The target is 3-hydroxyacyl-[acyl-carrier-protein] dehydratase.

Target sequence: MVLKDFYKVLSEEKTGDAKYNIRILVNANHEVFEGHFPGNPIMPGVCMIQIIKELTESITKSSLMIQTLTNVKFMALINPETNPELRLELDITTTEDDLVKVKNTTYFNDTVALKLSNMYKKL

Starting binder: DLELKKGENLVLRLKFNEDTGKFDVQIVIEEEKTGKERVLLDKQFENLSAFKQGMKDFVDYMEKQGANIALMQLLHGAMSSVEIWENQ

Predicted structure:
């Protein structure tokens, strides 16, 4: 999946040992939203999973393959027209030489929209 | 059971076993206050093709059973996760 011009990173802050706070701005005019859904843009779950993967790759300076979606909890719908700025908390741990574990909470304003726990394999 | 209510969240769990090529998929509704879950789907698919078809069939089934709009929007989002394995 290619997320060309889909979002941009506004800020990245390391908030603890293996913890990061990242703010992104979603392009509400992206063609993905024309089909998802006409007149009512809603962030696809796959796009959030891909964004989290890309941010994790950037932080770990590694290429990653998703091995397990341990938990992906969808808690609120994200409309990028009204809430284009998302704040992602990432907790990234390496458990073995080639395994990376990520926990994420994604917010718009004070609303938790998604909680995710993934396992990646380093390529 | 077909209604996503306030205080409930849709949870997707998905595991690919690279030794067997099988996909284990669980879709549940979790009550935020208690952490209690009710299972909507708990199934193992033999391969990617079966996983794709099974997810389409499940979403179609839920729609035909009258799942409310809130639940259906989240189920369509969860079904899109199939693209992850197609594209990696």
């Amino acid at each position: 999946m290619v997320l060309k011009d889909f979002y941009k990173v506004l800020s990245e802050e390391k908030t603890g040992d293996a913890k990061y706070n990242i703010r992104i701005l979603v392009n509400a005019n992206h063609e993905v939203f024309e089909g998802h859904f006409p007149g009512n843009p809603i962030m696809p779950g796959v796009c959030m999973i891909q964004i989290i993967k890309e941010l994790t790759e950037s932080i770990t300076k590694s290429s990653l393959m998703i091995q397990t979606l341990t938990n992906v909890k969808f808690m609120a719908l994200i409309n990028p027209e009204t809430n284009p700025e998302l704040r992602l908390e990432l907790d990234i741990t390496t458990t073995e030489d080639d395994l990376v574990k990520v926990k994420n909470t994604t917010y718009f304003n004070d609303t938790v929209a998604l909680k995710l726990s993934n396992m990646y394999k380093k390529l | 059971d077909l209604e996503l209510k306030k205080g409930e969240n849709l949870v997707l769990r998905l595991k690919f076993n690279e030794d067997t090529g099988k996909f284990d998929v669980q879709i549940v509704i979790e009550e935020e206050k208690t952490g209690k879950e009710r299972v909507l789907l708990d199934k193992q698919f033999e391969n990617l093709s079966a996983f794709k078809q099974g997810m389409k069939d499940f979403v179609d089934y839920m729609e035909k059973q009258g799942a409310n709009i809130a639940l259906m929007q989240l189920l369509h989002g969860a079904m899109s996760s199939v693209e992850i394995w197609e594209n990696q």

All structures and binding outcomes described here are computational predictions, not measurements.

## Trial 1

L12→S changes a binder strand residue that shares a backbone hydrogen bond with target V72. The predicted change in binding is a large decrease from the starting design, which remains the current lead. Serine keeps the bond, so the contacts do not explain the loss; side-chain bulk may help support the strand.

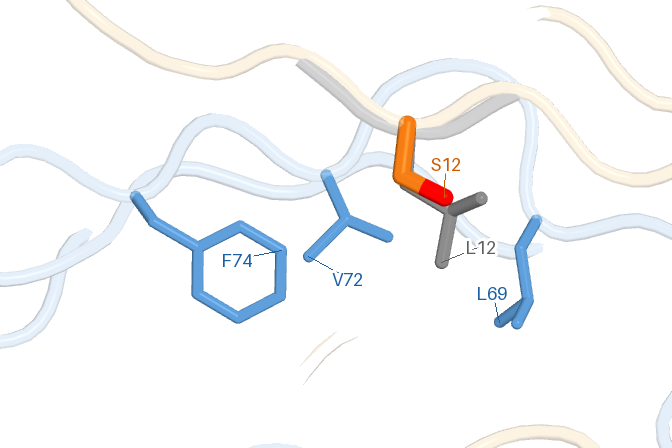
L12→S near target L69, V72 and F74, with the old side chain gray, the new one orange and target residues blue. Dashes in these pictures mark polar contacts in a single prediction; a bond that most other predictions lack is treated as absent in the text.

## Trial 2

R13→A + L14→Y alters the same strand. Arginine contacts target T70 and hydrogen-bonds to N71, while leucine meets target L69 through packing and a backbone bond. With these edits, predicted binding appears greatly diminished. Tyrosine retains leucine's contacts, but alanine only grazes the target, suggesting that arginine's interactions are missed.

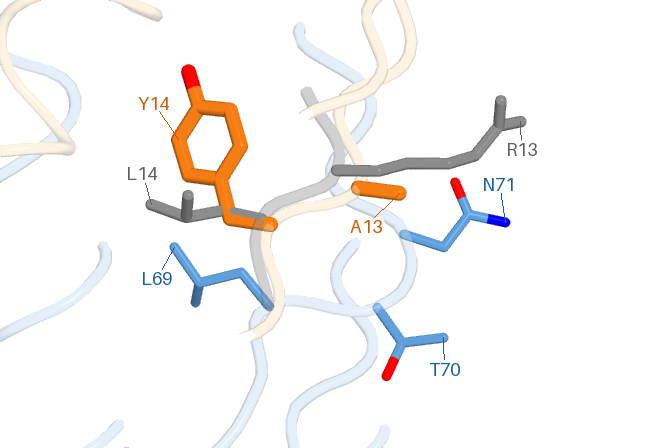
R13→A + L14→Y beside target L69, T70 and N71.

## Trial 3

N9→R + E32→Y replaces a strand asparagine resting on target K73 and M75, and a loop glutamate skimming M75. Versus the current lead, the variant is predicted to bind more weakly. Tyrosine finds no stable contact. Arginine keeps the packing but brings positive charge near target K73, probably causing repulsion.

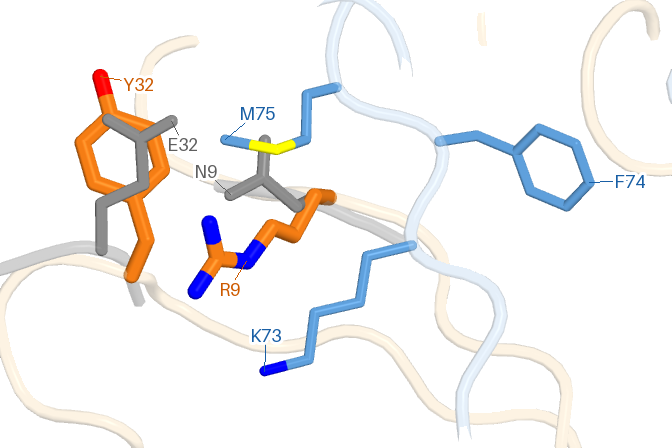
N9→R + E32→Y with target K73, F74 and M75.

## Trial 4

L14→V shortens the strand residue lying against target L69. It yields a binder predicted to grip more firmly, which becomes the current lead. The packing and backbone bond both persist, so the gain may reflect β-branched valine's preference for strands.

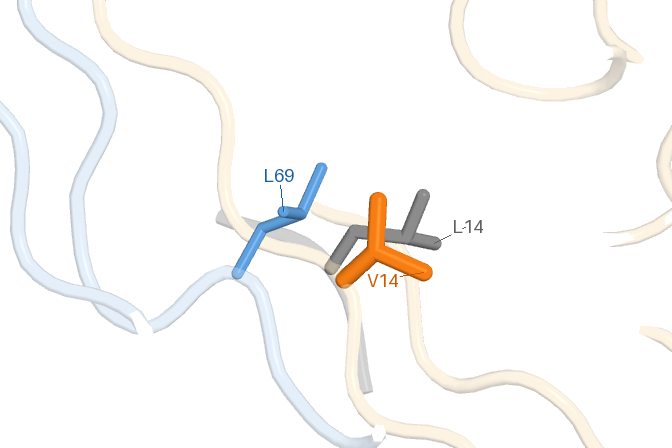
L14→V next to target L69.

## Trial 5

R13→Y removes only the arginine that engages target T70 and N71. The computed effect on binding is a large decrease. Tyrosine still touches both residues, and binder Q73 gains contact with target L77, but the hydrogen bond to N71 disappears. Packing apparently cannot replace that polar interaction.

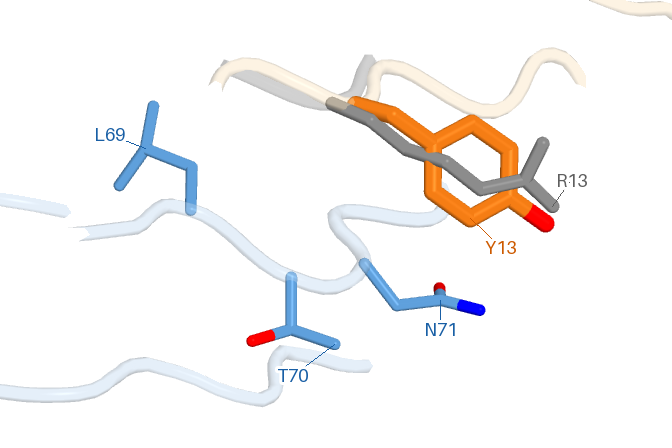
R13→Y beside target L69, T70 and N71.

## Trial 6

E83→F + I84→W alters the binder's second helix, where glutamate brushes target M1 and V46, and isoleucine nestles against target V46, I49 and I66. With this pair, modelled binding appears sharply diminished. Phenylalanine makes no lasting contact. Tryptophan keeps isoleucine's partners and adds a hydrogen bond to target Q50, yet may be too bulky for this hydrophobic patch.

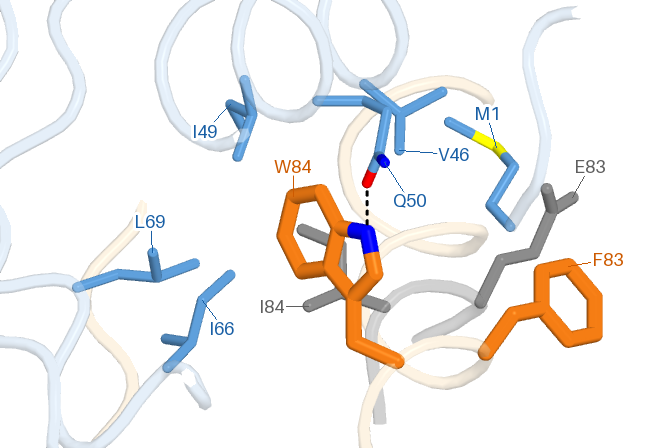
E83→F + I84→W among target M1, V46, I49, Q50, I66 and L69.

## Trial 7

K15→L + Q88→M replaces a strand lysine grazing target Q67 and T68, and the terminal glutamine, which contacts target M65 and I66 and bonds to the I66 backbone. Against the current lead, the variant is expected to bind more weakly. Leucine settles on T68, but methionine retains only M65, so losing the hydrogen bond may contribute.

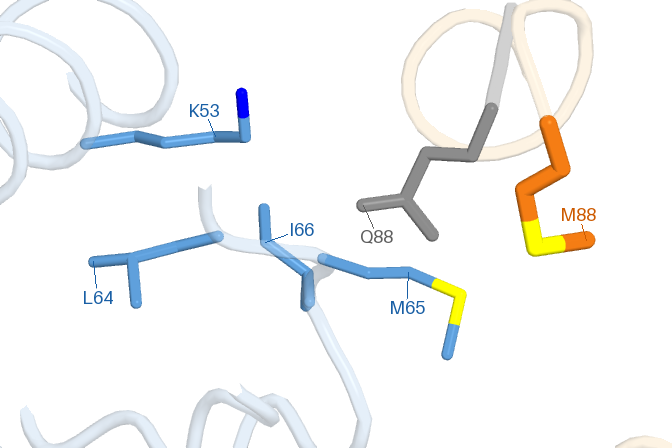
Q88→M with target K53, L64, M65 and I66.

## Trial 8

V14→L + W85→L restores leucine opposite target L69 and shrinks a helix residue covering target I66 and L69. The resulting binder is predicted to grip far less firmly. Position 14 keeps its contacts, but binder L85 reaches only I66. Reduced hydrophobic coverage probably compounds the reversal of trial 4.

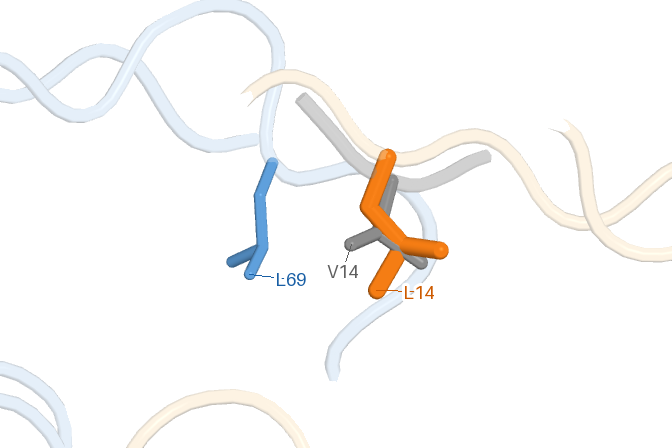
V14→L next to target L69.

## Trial 9

V11→S + S80→D changes a strand residue touching target K73 and a helix residue touching target V46. Predicted binding shows essentially no change, and the current lead stays. Serine only skims target N71, V72 and K73, while aspartate still meets V46. Both sites seem tolerant, unless the effects cancel.

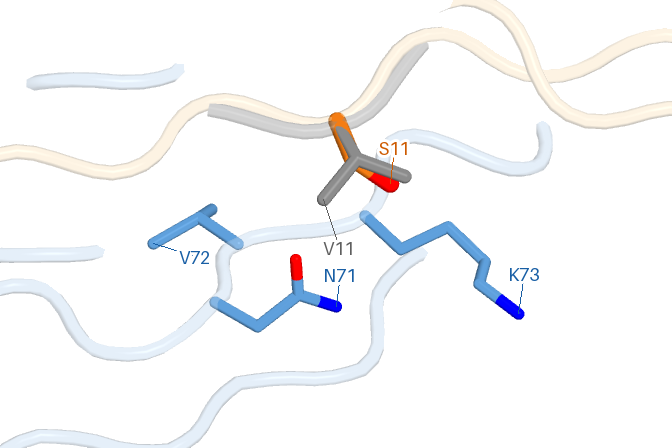
V11→S beside target N71, V72 and K73.

## Trial 10

L12→H replaces the leucine paired with the backbone of target V72. In its presence, computed binding appears unaffected, and the edit is not retained. The backbone bond persists, and binder I84 gains contact with target L69. Histidine may supply bulk that serine lacks.

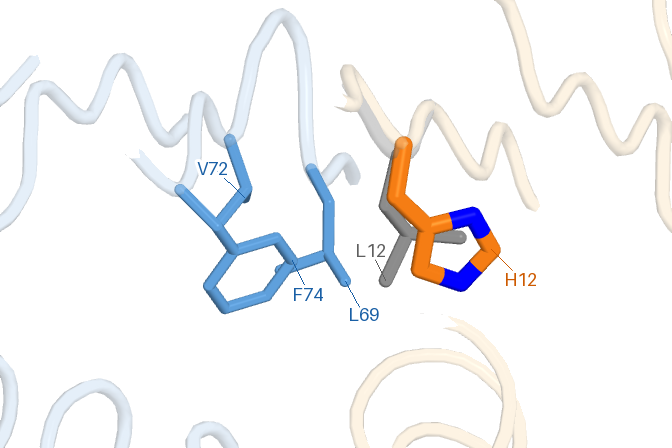
L12→H near target L69, V72 and F74.

## Trial 11

L10→W + L12→Y enlarges two leucines backbone-bonded to target F74 and V72, respectively; the first also leans on F74. Versus the current lead, the variant is predicted to bind more weakly. Both bonds survive and tyrosine reaches target L69, but tryptophan loses the F74 packing. Two large rings may fit poorly on this face of the strand.

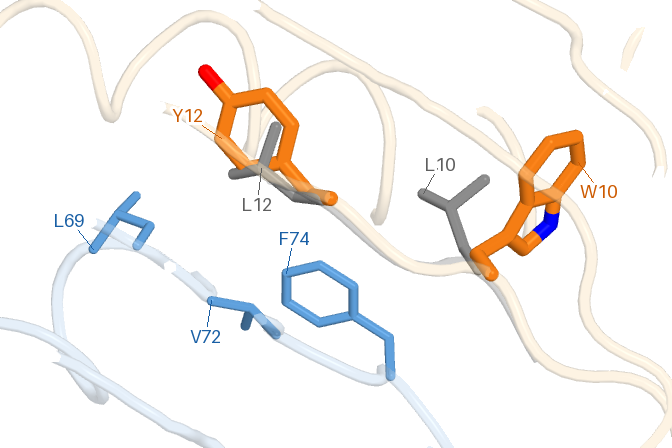
L10→W + L12→Y with target L69, V72 and F74.

## Trial 12

N9→V + Q88→Y replaces the asparagine on target K73 and M75, and the glutamine on target M65 and I66. This yields a binder expected to grip about as firmly, so the current lead stands. Valine keeps only M75 and tyrosine only M65, while binder V11 gains target N71. The hydrogen bond to I66 thus seems dispensable in this combination.

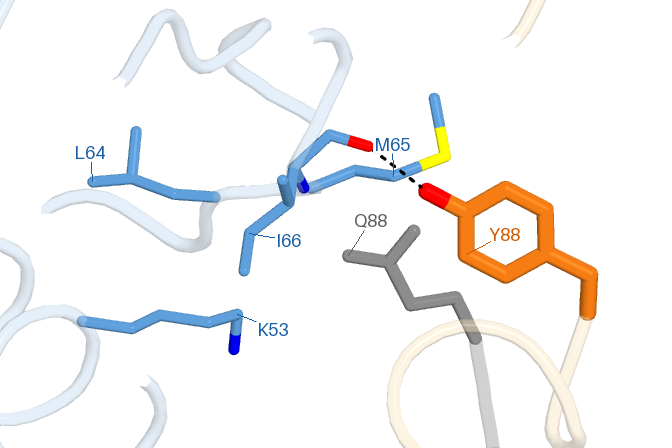
Q88→Y with target K53, L64, M65 and I66.

## Trial 13

R13→I + V14→Y changes the strand segment that engages target L69, T70 and N71. The predicted result is a large decrease in binding. Isoleucine scarcely reaches N71, and tyrosine's backbone bonds to T70 instead of L69. Binder F16 loses its backbone bond to target Q67, and binder E18 its salt bridge to target K121, suggesting that the strand pairing slips.

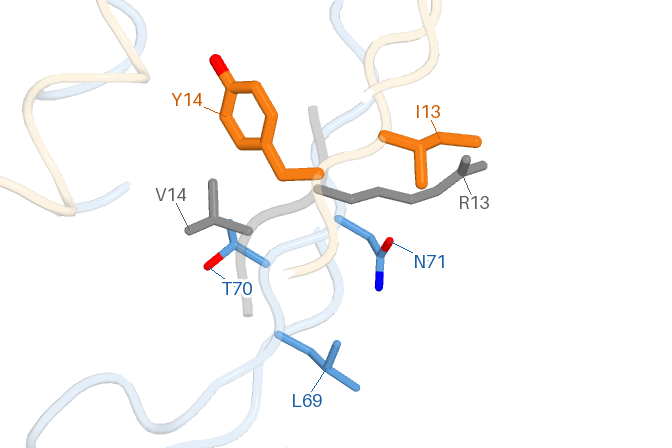
R13→I + V14→Y beside target L69, T70 and N71.

## Trial 14

R13→V + N87→S replaces the arginine on target T70 and N71, and a helix asparagine on target M1. With both present, modelled binding appears much diminished. Serine keeps M1, but valine touches only T70, and binder F16 again loses its backbone bond. A short nonpolar residue at position 13 probably anchors the strand poorly.

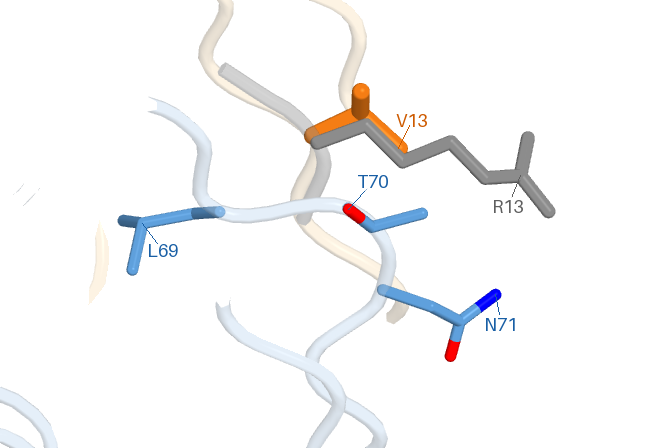
R13→V near target L69, T70 and N71.

## Trial 15

R13→T + E30→Y exchanges the arginine bonded to target N71 and a second-strand glutamate salt-bridged to target K73. Relative to the current lead, the variant is computed to bind more weakly. Tyrosine merely brushes K73, which pairs with binder E32 instead. Threonine bonds to the backbone of target N71, perhaps explaining a milder loss than with other replacements of this arginine.

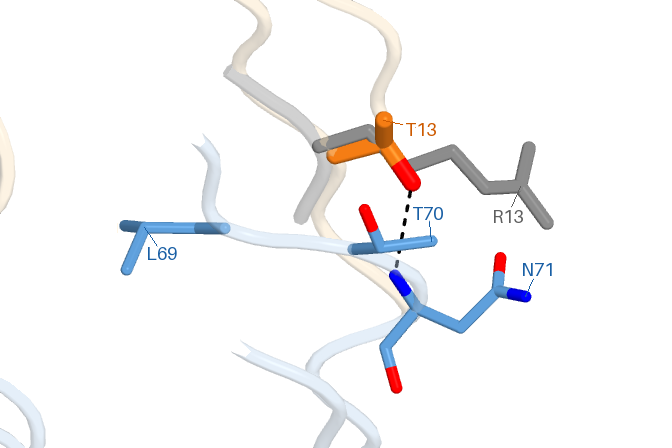
R13→T with target L69, T70 and N71.

## Trial 16

G77→Q + E83→L changes two helix residues with only marginal contacts, glycine to target G45 and glutamate to target M1 and V46. The pair yields a binder predicted to grip more firmly, and it becomes the current lead. Glutamine bonds to the backbones of target M43 and G45 and lies against P44 and F74, while leucine rests on target V46. Either may help by filling underused space.

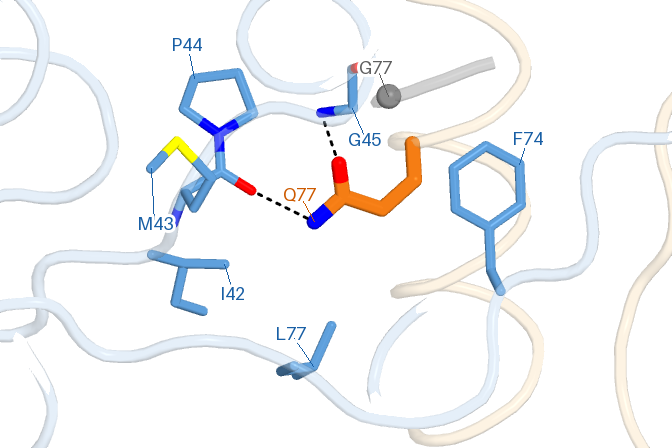
G77→Q among target I42, M43, P44, G45, F74 and L77.

## Trial 17

L10→R + E18→D replaces the leucine on target F74 and shortens a loop glutamate linked to target Q67 and K121. The predicted change in binding is a decrease. Arginine preserves leucine's contacts, and aspartate keeps the Q67 hydrogen bond but seems too short for the K121 salt bridge. Binder Q77 also loses its bonds to the target backbone, which may add to the cost.

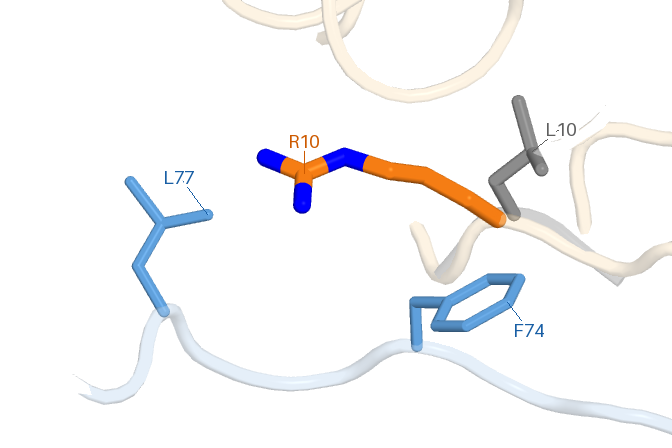
L10→R beside target F74 and L77.

## Trial 18

L10→V + L74→S shrinks two binder leucines that press on target F74 from strand and helix. With these edits, predicted binding appears enhanced, and both join the current lead. Valine keeps only the backbone bond, and serine hardly reaches F74. The contacts do not explain the gain, though valine's strand preference may contribute.

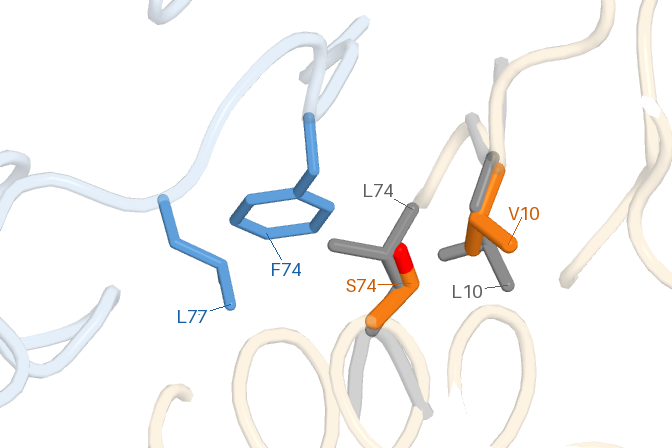
L10→V + L74→S near target F74 and L77.

## Trial 19

F51→L + N87→M changes a first-helix residue lacking stable target contact and the asparagine touching target M1. Versus the current lead, the variant is predicted to bind more tightly, and it takes over. Leucine likewise has no steady partner, while methionine reaches target L3 and Q50. Its longer, flexible side chain may pack better, although the two edits' effects cannot be separated.

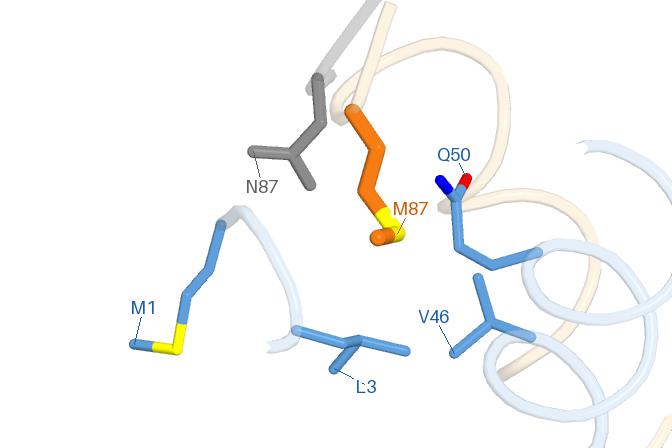
N87→M among target M1, L3, V46 and Q50.

## Overall result

The best design comes from trial 19 and carries L10→V + L14→V + F51→L + L74→S + G77→Q + E83→L + N87→M. It is predicted to bind far better than the start, with a confidently modelled interface.

Final sequence: DLELKKGENVVLRVKFNEDTGKFDVQIVIEEEKTGKERVLLDKQFENLSALKQGMKDFVDYMEKQGANIALMQSLHQAMSSVLIWEMQ

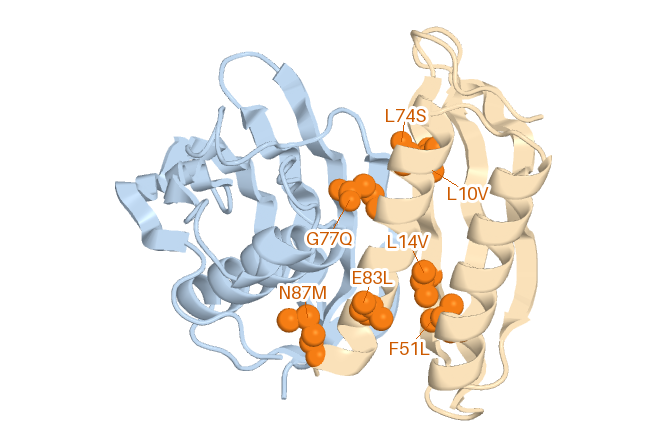
The final complex, with the target pale blue, the binder pale orange and side chains differing from the start as orange spheres.

## What the predictions favor

The predictions favor a binder strand whose positions 10, 12, 14 and 16 pair with the backbones of target F74, V72, L69 and Q67. Valine suits 14 and possibly 10, while 12 accepts leucine or histidine. Long charged side chains support this pairing: binder R13 hydrogen-bonds to target N71, and binder E18 and E30 form salt bridges with target K121 and K73.

On the helix, the favored designs place glutamine at 77 to reach the target backbone. Hydrophobic binder residues L83, I84, W85 and M87 cover the surface around target L3, V46, I49, I66 and L69. These helix preferences are less certain because they rest on paired edits.

The clearest things to avoid are replacing binder R13 and putting serine at 12. Paired edits also argue against positive charge at 9, tyrosine at 14, a shorter acid at 18, large rings at both 10 and 12 or both 83 and 84, and a smaller side chain at 85.